Side-chain replacements in an antibody Fv designed against SurA

The target was the PpiC domain of the chaperone SurA from Hahella chejuensis.

Target sequence: VEQSKVRHILVQQNELRDEIAAKKLIEEIYGKVQAGEDFAELAKAYSDDAVSAAAGGSLDWVNPGDMVPEFDQMMRETPVGAVSKPFQSTFGWHILQVQD

Starting Fv, numbered sequentially along each chain: VH: EVQLVQSGAEVKKPGSSVKVSCKASGGSFRNSVISWVRQAPGQGLEWMGGIILVNGTPNYAQKFQGRVTITADESTSTAYMELSSLRSEDTAVYYCARFPSLTRHSGYSWGQGTLVTVSS VL: NFMLTQPHSVSESPGKTVTISCTRSSGSIRFYDVYWYQQRPGSAPTTVIYRNTHRASGVPDRFSGSIDSSSNSASLTISGLKTEDEADYYCQSSDSGLTYLVFGGGTKLTVL

A model of the two together, with the target as the first chain:
Amino acid sequence: VEQSKVRHILVQQNELRDEIAAKKLIEEIYGKVQAGEDFAELAKAYSDDAVSAAAGGSLDWVNPGDMVPEFDQMMRETPVGAVSKPFQSTFGWHILQVQD
Amino acid sequence: EVQLVQSGAEVKKPGSSVKVSCKASGGSFRNSVISWVRQAPGQGLEWMGGIILVNGTPNYAQKFQGRVTITADESTSTAYMELSSLRSEDTAVYYCARFPSLTRHSGYSWGQGTLVTVSS
Amino acid sequence: NFMLTQPHSVSESPGKTVTISCTRSSGSIRFYDVYWYQQRPGSAPTTVIYRNTHRASGVPDRFSGSIDSSSNSASLTISGLKTEDEADYYCQSSDSGLTYLVFGGGTKLTVL
């Protein structure tokens, strides 16, 4: 079974943040991660996925096909340990990290 | 799939408390919210509160603030809702409902409901 | 703080189409996912539509969901009505993620 342990940060549009602002924010968060800031703390501070945000962005173990297509594809393309570039799904803008 | 099994029906006197359990099986328990929703006879669905399971953070509807306590025990995959200072108006079926983190392909799972009757 | 308003009841003949509305009182509906639940007498609710338009597993394709930003409303549409569709239908949405929920008042569907 090809389970992956994954964490992510999600930024969505809302009344205060349009599509352009959402993309800009996830790009800023990506830059912070690349500069060495703690992914889990950034998830708690910024992620709009409240459930995983409380867990430092963790989605725990994920089976193939559990996630929406865009997320699933990025998960497969991202090497273990690496943080993905910002990408979009039907939920909004993400970065993810495959942890195992 | 995730299945939710609730504790059995209860008959309570006014002024007492009731604690209803909701045991989850299947799927990841931690990556969910458990919500509690009640339905008085002939009435609609009313949200009481919920809990983010990973860190035990509850959130309550204003109407129930101060009377409801929602907790969870990860070791048994069970969430609890306790309603205190019961009145006859609290007679209802109490449901738990679970839904996972936003990025997954799934909707809510509902428990079978627990009838709580408050009478003197 | 917002409300979801549904008609109290709707009725229609077998084979026809019915639409149940769900209007959000504040905040733009397009930012807050809408769920639809079916409840038959004596039973727990079951999910019919999640995230505005997606049918839950096992739900026939004659059930569909939509949202309309201009009227700030969601709709559940049931075509080819069958007598088994007779039930109460509730819409549900939130202000923030999955942690604070509001239900519509419910709509009793009668199939005559």

All structures and binding effects here were computed, and only experiments could confirm them.

The first mutant combined heavy-chain Asn55Leu with light-chain Phe31Tyr and Arg51Lys. Asn55 had grazed target Ala54, Phe31 had rested on target Gln13, Asn14 and Glu15, and Arg51 had hydrogen-bonded to target Thr90 while leaning on Phe91. The mutant was predicted to bind worse than the starting design, which remained the incumbent. Leu55 packed against target Ala54 and Tyr31 kept the old ring's partners, but Lys51 lacked the Thr90 bond. That loss, perhaps due to lysine's shorter reach, may have contributed.

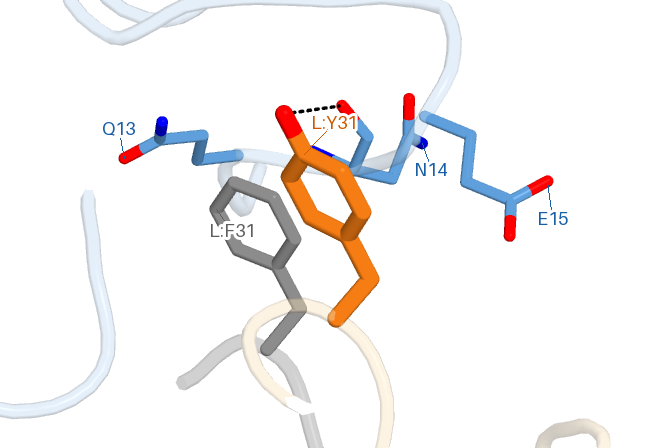
Light-chain Phe31Tyr beside target Gln13, Asn14 and Glu15, with the old side chain gray, the new one orange and target residues blue. Only one of the repeated predictions is pictured each time, with dashes for its possible hydrogen bonds; the text goes by what most predictions agree on, which may be fewer bonds.

Next came heavy-chain Asn55Val and Thr103Tyr with light-chain Phe31Trp. Thr103, in CDR-H3, had touched target His8 and shared a backbone hydrogen bond with target Val68. This combination underperformed in silico. Val55 and Trp31 behaved like their predecessors, whereas Tyr103 gave up both contacts to lie against target Asp66, and heavy-chain Leu102 lost hold of target Asp49. The bulky ring probably displaced the loop.

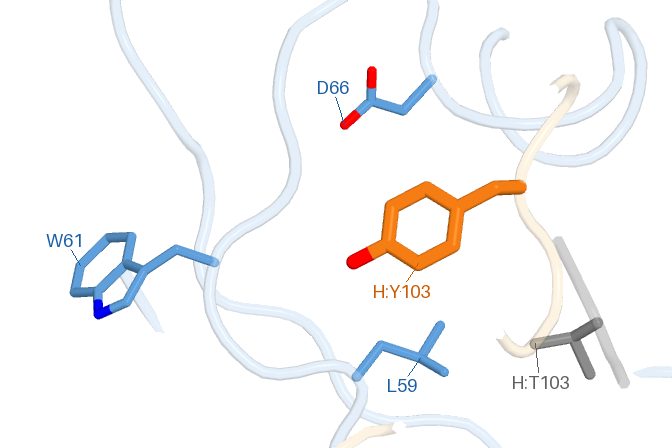
Heavy-chain Thr103Tyr with target Leu59, Trp61 and Asp66, the old binder superimposed on the new pose.

Heavy-chain Thr103Val was paired with heavy-chain Ser28Lys, at a CDR-H1 serine that had brushed target Asp60. Predicted binding was about unchanged, and the incumbent stayed. Lys28 remained peripheral. Val103, shaped much like threonine, kept the backbone bond and nestled among target His8, Leu59, Met67, Phe71 and Phe91, suggesting that this largely hydrophobic pocket could accept a small branched residue without a hydroxyl.

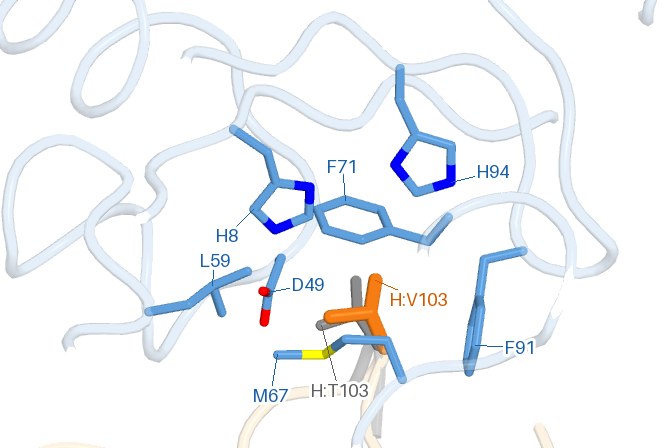
Heavy-chain Thr103Val among target His8, Asp49, Leu59, Met67, Phe71, Phe91 and His94.

Heavy-chain Arg104Gly replaced a CDR-H3 residue that had formed a salt bridge with target Asp66, bonded to the Leu59 backbone and lain against Met67. The result was a predicted loss. Gly104 only skimmed the target, and heavy-chain Leu102 lost its backbone bond to target Asp49. Removing the charge pair was a likely cause, and glycine may also have loosened the loop.

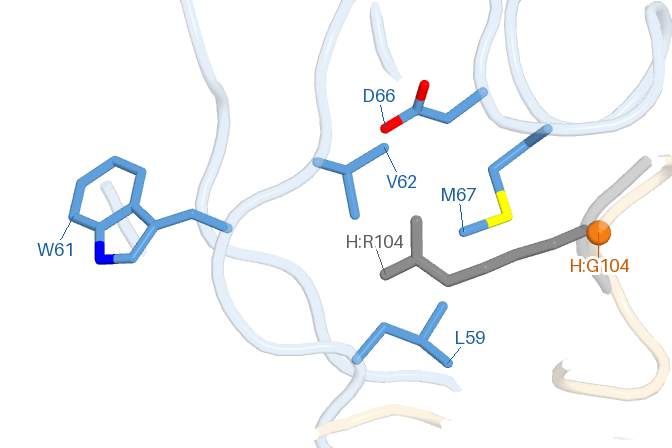
Heavy-chain Arg104Gly near target Leu59, Trp61, Val62, Asp66 and Met67.

Another mutant carried heavy-chain Ser32Arg and Val54Glu plus light-chain Phe31Tyr. Ser32 had lightly touched target Val51, and Val54, in CDR-H2, had covered target Ala54 and Ala55. It roughly tied the incumbent in silico and was not kept. Arg32 stayed marginal, and Glu54 retained only Ala55. Heavy-chain Arg30 gained a salt bridge to target Asp60, possibly offsetting the reduced packing.

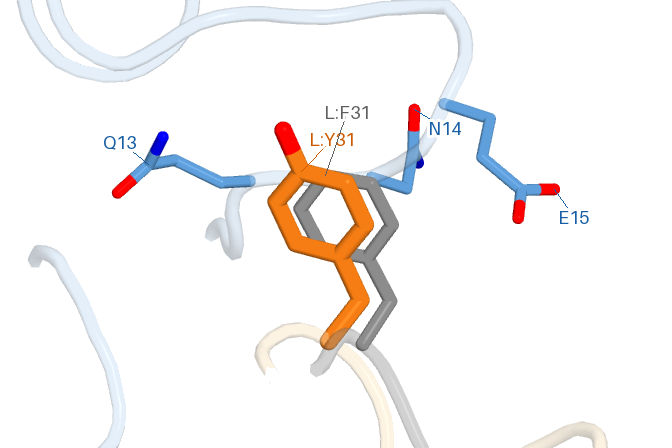
Light-chain Phe31Tyr against target Gln13, Asn14 and Glu15.

Light-chain Phe31Tyr was then made alone, where CDR-L1 met the target loop from Gln13 to Glu15. It made no appreciable predicted difference, so phenylalanine stayed. Tyrosine covered the same residues, and its hydroxyl apparently added nothing. This pointed to the other replacements as the source of the first mutant's predicted loss.

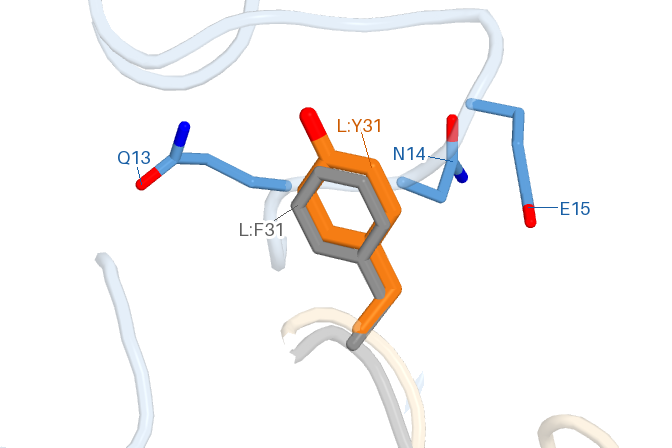
The single replacement light-chain Phe31Tyr with target Gln13, Asn14 and Glu15.

Heavy-chain His105Asp changed a CDR-H3 histidine that had packed against target Met67 and shared a backbone hydrogen bond with Asp66. This mutant was a better predicted binder and became the incumbent. Asp105 itself only grazed target Asp66 and Val68. Elsewhere, heavy-chain Ile52 reached target Ala50 and heavy-chain Val54 reached target Ser52. Heavy-chain Asn31 and Arg104 lost their bonds to the target Leu59 backbone, the former switching to target Ser58. Local contacts did not explain the gain, though the smaller residue may have let the Fv settle differently.

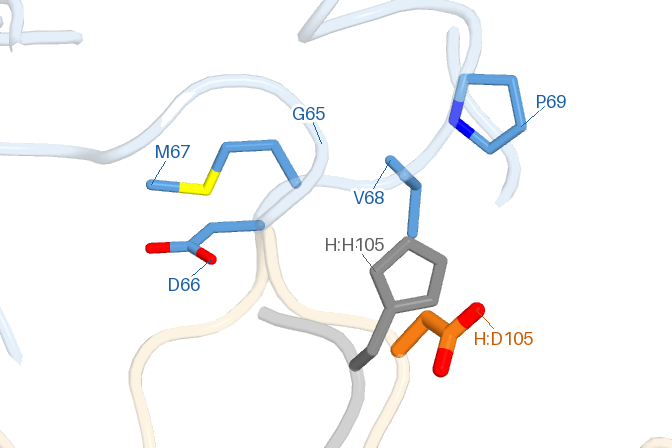
Heavy-chain His105Asp alongside target Gly65, Asp66, Met67, Val68 and Pro69.

On that background, light-chain Ser28Gly trimmed a CDR-L1 residue whose backbone had bonded to target Glu15. The mutant was predicted to bind worse. Gly28 kept the bond, but the heavy chain's recently gained packing against target Ala50 and Ser52 disappeared. Added flexibility was one possible cause, since nothing at the replaced position accounted for the loss.

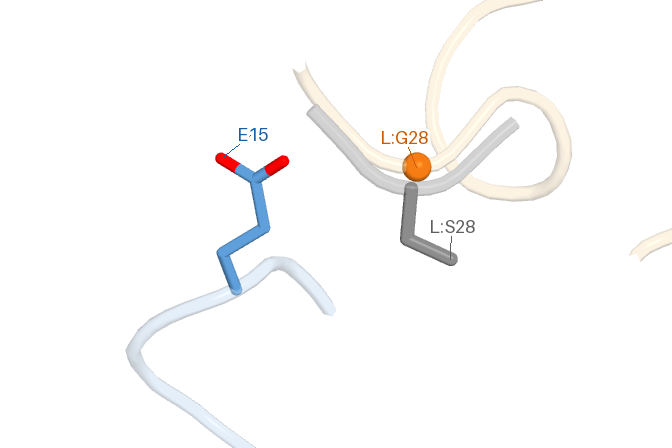
Light-chain Ser28Gly next to target Glu15.

Heavy-chain Val33Tyr enlarged a CDR-H1 residue that had sat at the edge of target Val51. Predicted binding stayed about level, and the replacement was dropped. Tyr33 engaged Val51 no more closely than valine had, so the extra bulk seemed to find no useful surface.

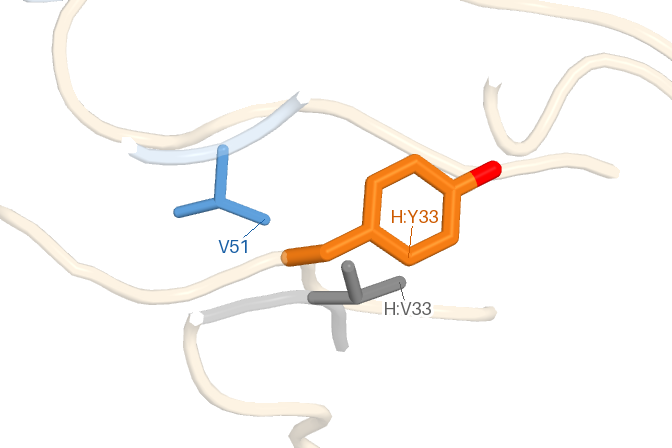
Heavy-chain Val33Tyr next to target Val51.

Heavy-chain Ser32Pro and Thr103Val were then combined with light-chain Phe31Asn. In the incumbent, Ser32 bordered target Val51, Thr103 contacted target His8, Met67, Val68 and Phe71, and Phe31 covered target Gln13 to Glu15. A large predicted loss followed. The complex could not be modelled reliably, leaving no contacts to interpret. Because Val103 had been tolerated earlier, suspicion fell on proline distorting CDR-H1 or on removal of the light-chain ring.

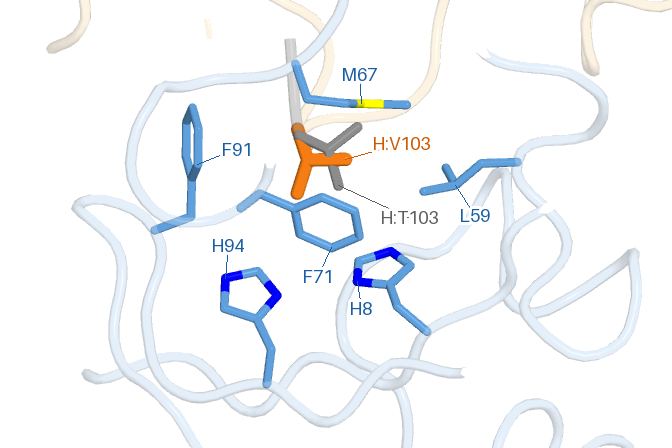
Heavy-chain Thr103Val with target His8, Leu59, Met67, Phe71, Phe91 and His94.

Heavy-chain Leu102Thr came with light-chain Tyr32Trp. Leu102 had packed against target Leu10, Asp49 and Phe91, with its backbone bonded to Asp49, while Tyr32 had scarcely reached target Glu15. The pair underperformed by a wide margin in silico. Thr102 bonded to Asp49 and still touched Phe91 but lost Leu10, and Trp32 found no stable partner. A short polar side chain was plausibly a poor match for that hydrophobic patch, although its effect was not isolated.

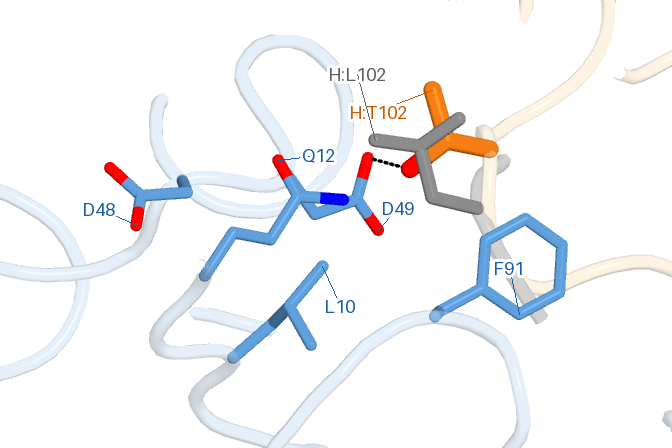
Heavy-chain Leu102Thr among target Leu10, Gln12, Asp48, Asp49 and Phe91.

Heavy-chain Thr103Lys and light-chain Arg51Asp altered the threonine in the pocket and the arginine that had held target Thr90 and Phe91. This mutant was a far poorer predicted binder. No trustworthy binding geometry emerged. Burying a long, charged lysine among hydrophobic residues could have been costly, as could exchanging the arginine for a short acid.

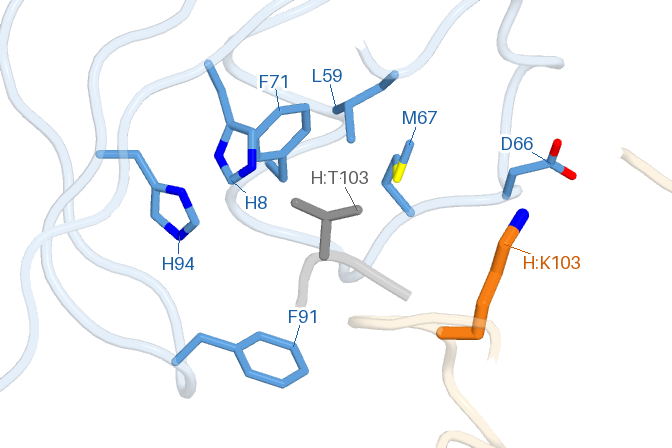
Heavy-chain Thr103Lys, superimposed on the earlier design's pose, with target His8, Leu59, Asp66, Met67, Phe71, Phe91 and His94.

Heavy-chain Thr103Phe, on its own, changed the same residue between target His8, Met67 and Phe71. It was predicted to bind much worse. The ring touched target His8, Leu10, Asp49, Phe91 and His94, but the backbone bond to Val68 vanished, along with heavy-chain contacts to target Ala50, Ser52 and Ser58. As with tyrosine, a large ring apparently could not fit without unseating the loop, however well its hydrophobicity matched the pocket.

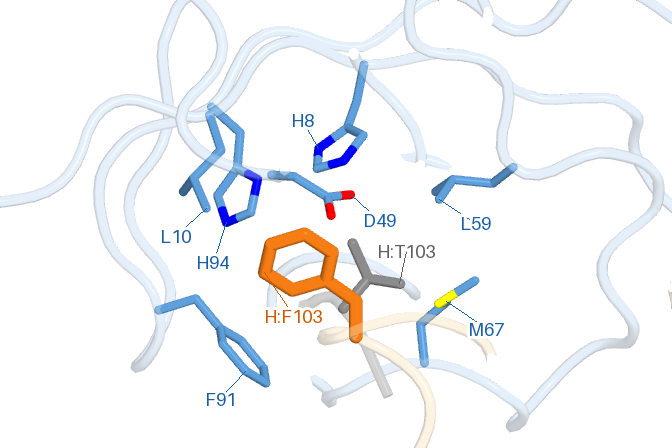
Heavy-chain Thr103Phe among target His8, Leu10, Asp49, Leu59, Met67, Phe91 and His94.

Heavy-chain Leu53Pro and Ser101Thr followed. Leu53, in CDR-H2, had made no lasting target contact, and Ser101, in CDR-H3, had leaned on target Val51. Together they gave a predicted loss. Thr101 added a bond to target Asp49 and packing against Leu59, while Pro53 stayed off the target. However, the flanking heavy-chain Ile52 and Val54 lost target Ala50 and Ser52, so proline may have disturbed CDR-H2.

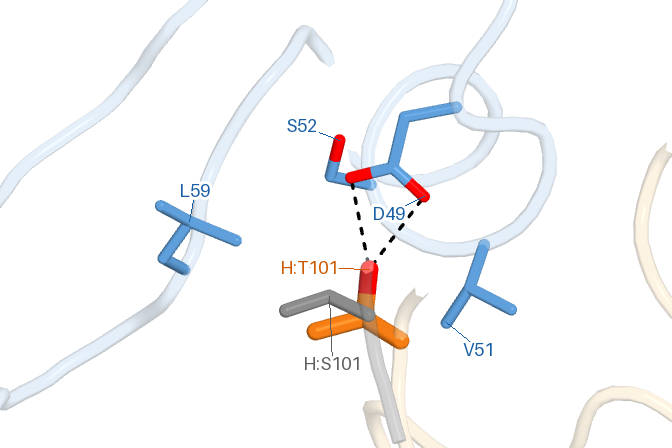
Heavy-chain Ser101Thr near target Asp49, Val51, Ser52 and Leu59.

The next mutant joined heavy-chain Val33Met, Ser101Pro and Leu102Val. Val33 had grazed target Val51, Ser101 had rested on it, and Leu102 had engaged target Leu10, Asp49 and Phe91. It outperformed the incumbent in silico and took its place. Pro101 spread across target Val51, Ser52 and Leu59, Val102 preserved leucine's contacts, and Met33 remained peripheral. Heavy-chain Arg104 also gained bonds to the backbone of target Leu59 and Trp61. Proline may have stiffened CDR-H3 while adding nonpolar surface, but the credit could not be assigned to one replacement.

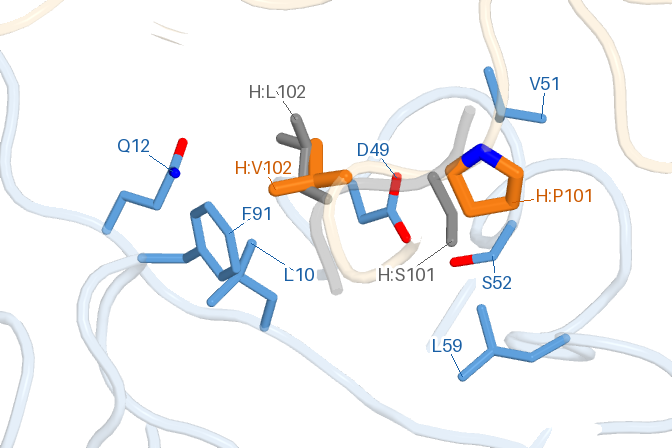
Heavy-chain Leu102Val and Ser101Pro with target Leu10, Gln12, Asp49, Val51, Ser52, Leu59 and Phe91.

Heavy-chain Asn31Ile was then made together with the heavy-chain reversion Val102Leu. Asn31, in CDR-H1, had bonded to the target Ser58 backbone and touched Leu59, and Val102 had lain against target Leu10, Asp49 and Phe91. A predicted gain made this the new incumbent. Ile31 traded the hydrogen bond for packing across target Ser52, Ser58 and Leu59, heavy-chain Ile52 added target Val51, and Leu102 kept valine's partners. Broader nonpolar coverage by Ile31, a fuller fit by Leu102, or both could have been responsible.

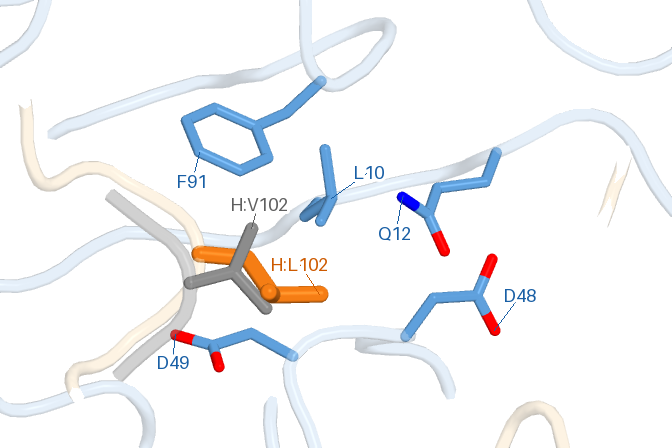
Heavy-chain Val102Leu among target Leu10, Gln12, Asp48, Asp49 and Phe91.

Heavy-chain Ile31Thr and Ile52Asn put polar residues where the isoleucines had covered target Ser52, Ser58 and Leu59, and target Ala50 and Val51, respectively. The mutant was a much poorer predicted binder. Thr31 packed only against Val51, Asn52 made just glancing contacts, and light-chain Arg51 lost its bond to target Thr90. This stretch of the target seemed to prefer hydrophobic partners.

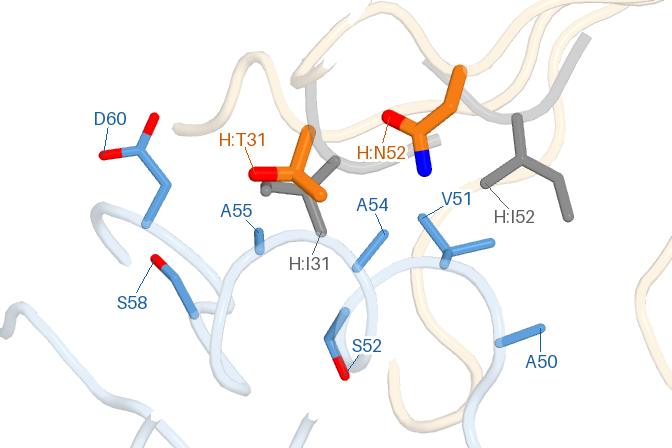
Heavy-chain Ile31Thr and Ile52Asn with target Ala50, Val51, Ser52, Ala54, Ala55, Ser58 and Asp60.

The best design overall therefore carried heavy-chain Asn31Ile, Val33Met, Ser101Pro and His105Asp, with Leu102 restored and the light chain unchanged. It was predicted to bind far better than the starting Fv, and its interface was modelled with confidence.

Final Fv: VH: EVQLVQSGAEVKKPGSSVKVSCKASGGSFRISMISWVRQAPGQGLEWMGGIILVNGTPNYAQKFQGRVTITADESTSTAYMELSSLRSEDTAVYYCARFPPLTRDSGYSWGQGTLVTVSS VL: NFMLTQPHSVSESPGKTVTISCTRSSGSIRFYDVYWYQQRPGSAPTTVIYRNTHRASGVPDRFSGSIDSSSNSASLTISGLKTEDEADYYCQSSDSGLTYLVFGGGTKLTVL

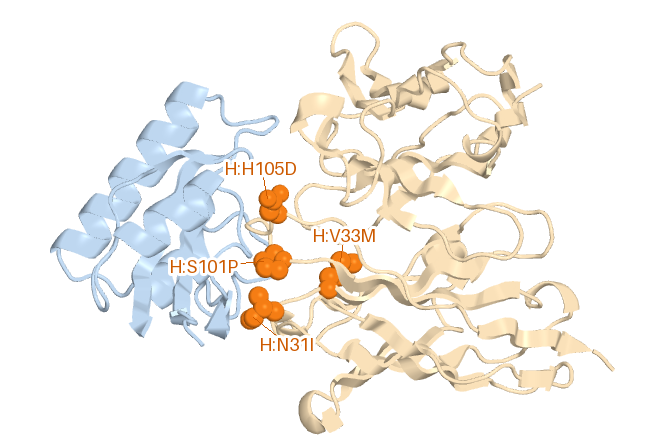
The whole final complex, with the target pale blue, the binder pale orange and side chains that differ from the start as orange spheres.

The predictions favored a binder centered on a compact run of CDR-H3 residues. Heavy-chain Pro101 covered target Val51 and Leu59, and an aliphatic residue at heavy-chain 102, leucine or valine, met target Leu10 and Phe91. Heavy-chain 103 suited a small branched side chain, threonine or possibly valine, that preserved the backbone bond to target Val68. Heavy-chain Arg104 supplied a positive charge for target Asp66, and aspartate was preferred to histidine at heavy-chain 105.

Around that center, the predictions favored hydrophobic residues at heavy-chain 31, 52 and 54, facing the target stretch from Ala50 to Leu59. They also supported keeping light-chain Ser28, an aromatic ring at light-chain 31 against target Gln13 to Glu15, and light-chain Arg51 beside target Thr90 and Phe91. The clearest choices to avoid were a large ring at heavy-chain 103 and glycine at heavy-chain 104 or light-chain 28. Combined replacements argued, less conclusively, against lysine in the pocket, polar residues in place of heavy-chain Ile31, Ile52 or Leu102, and proline at heavy-chain 32 or 53.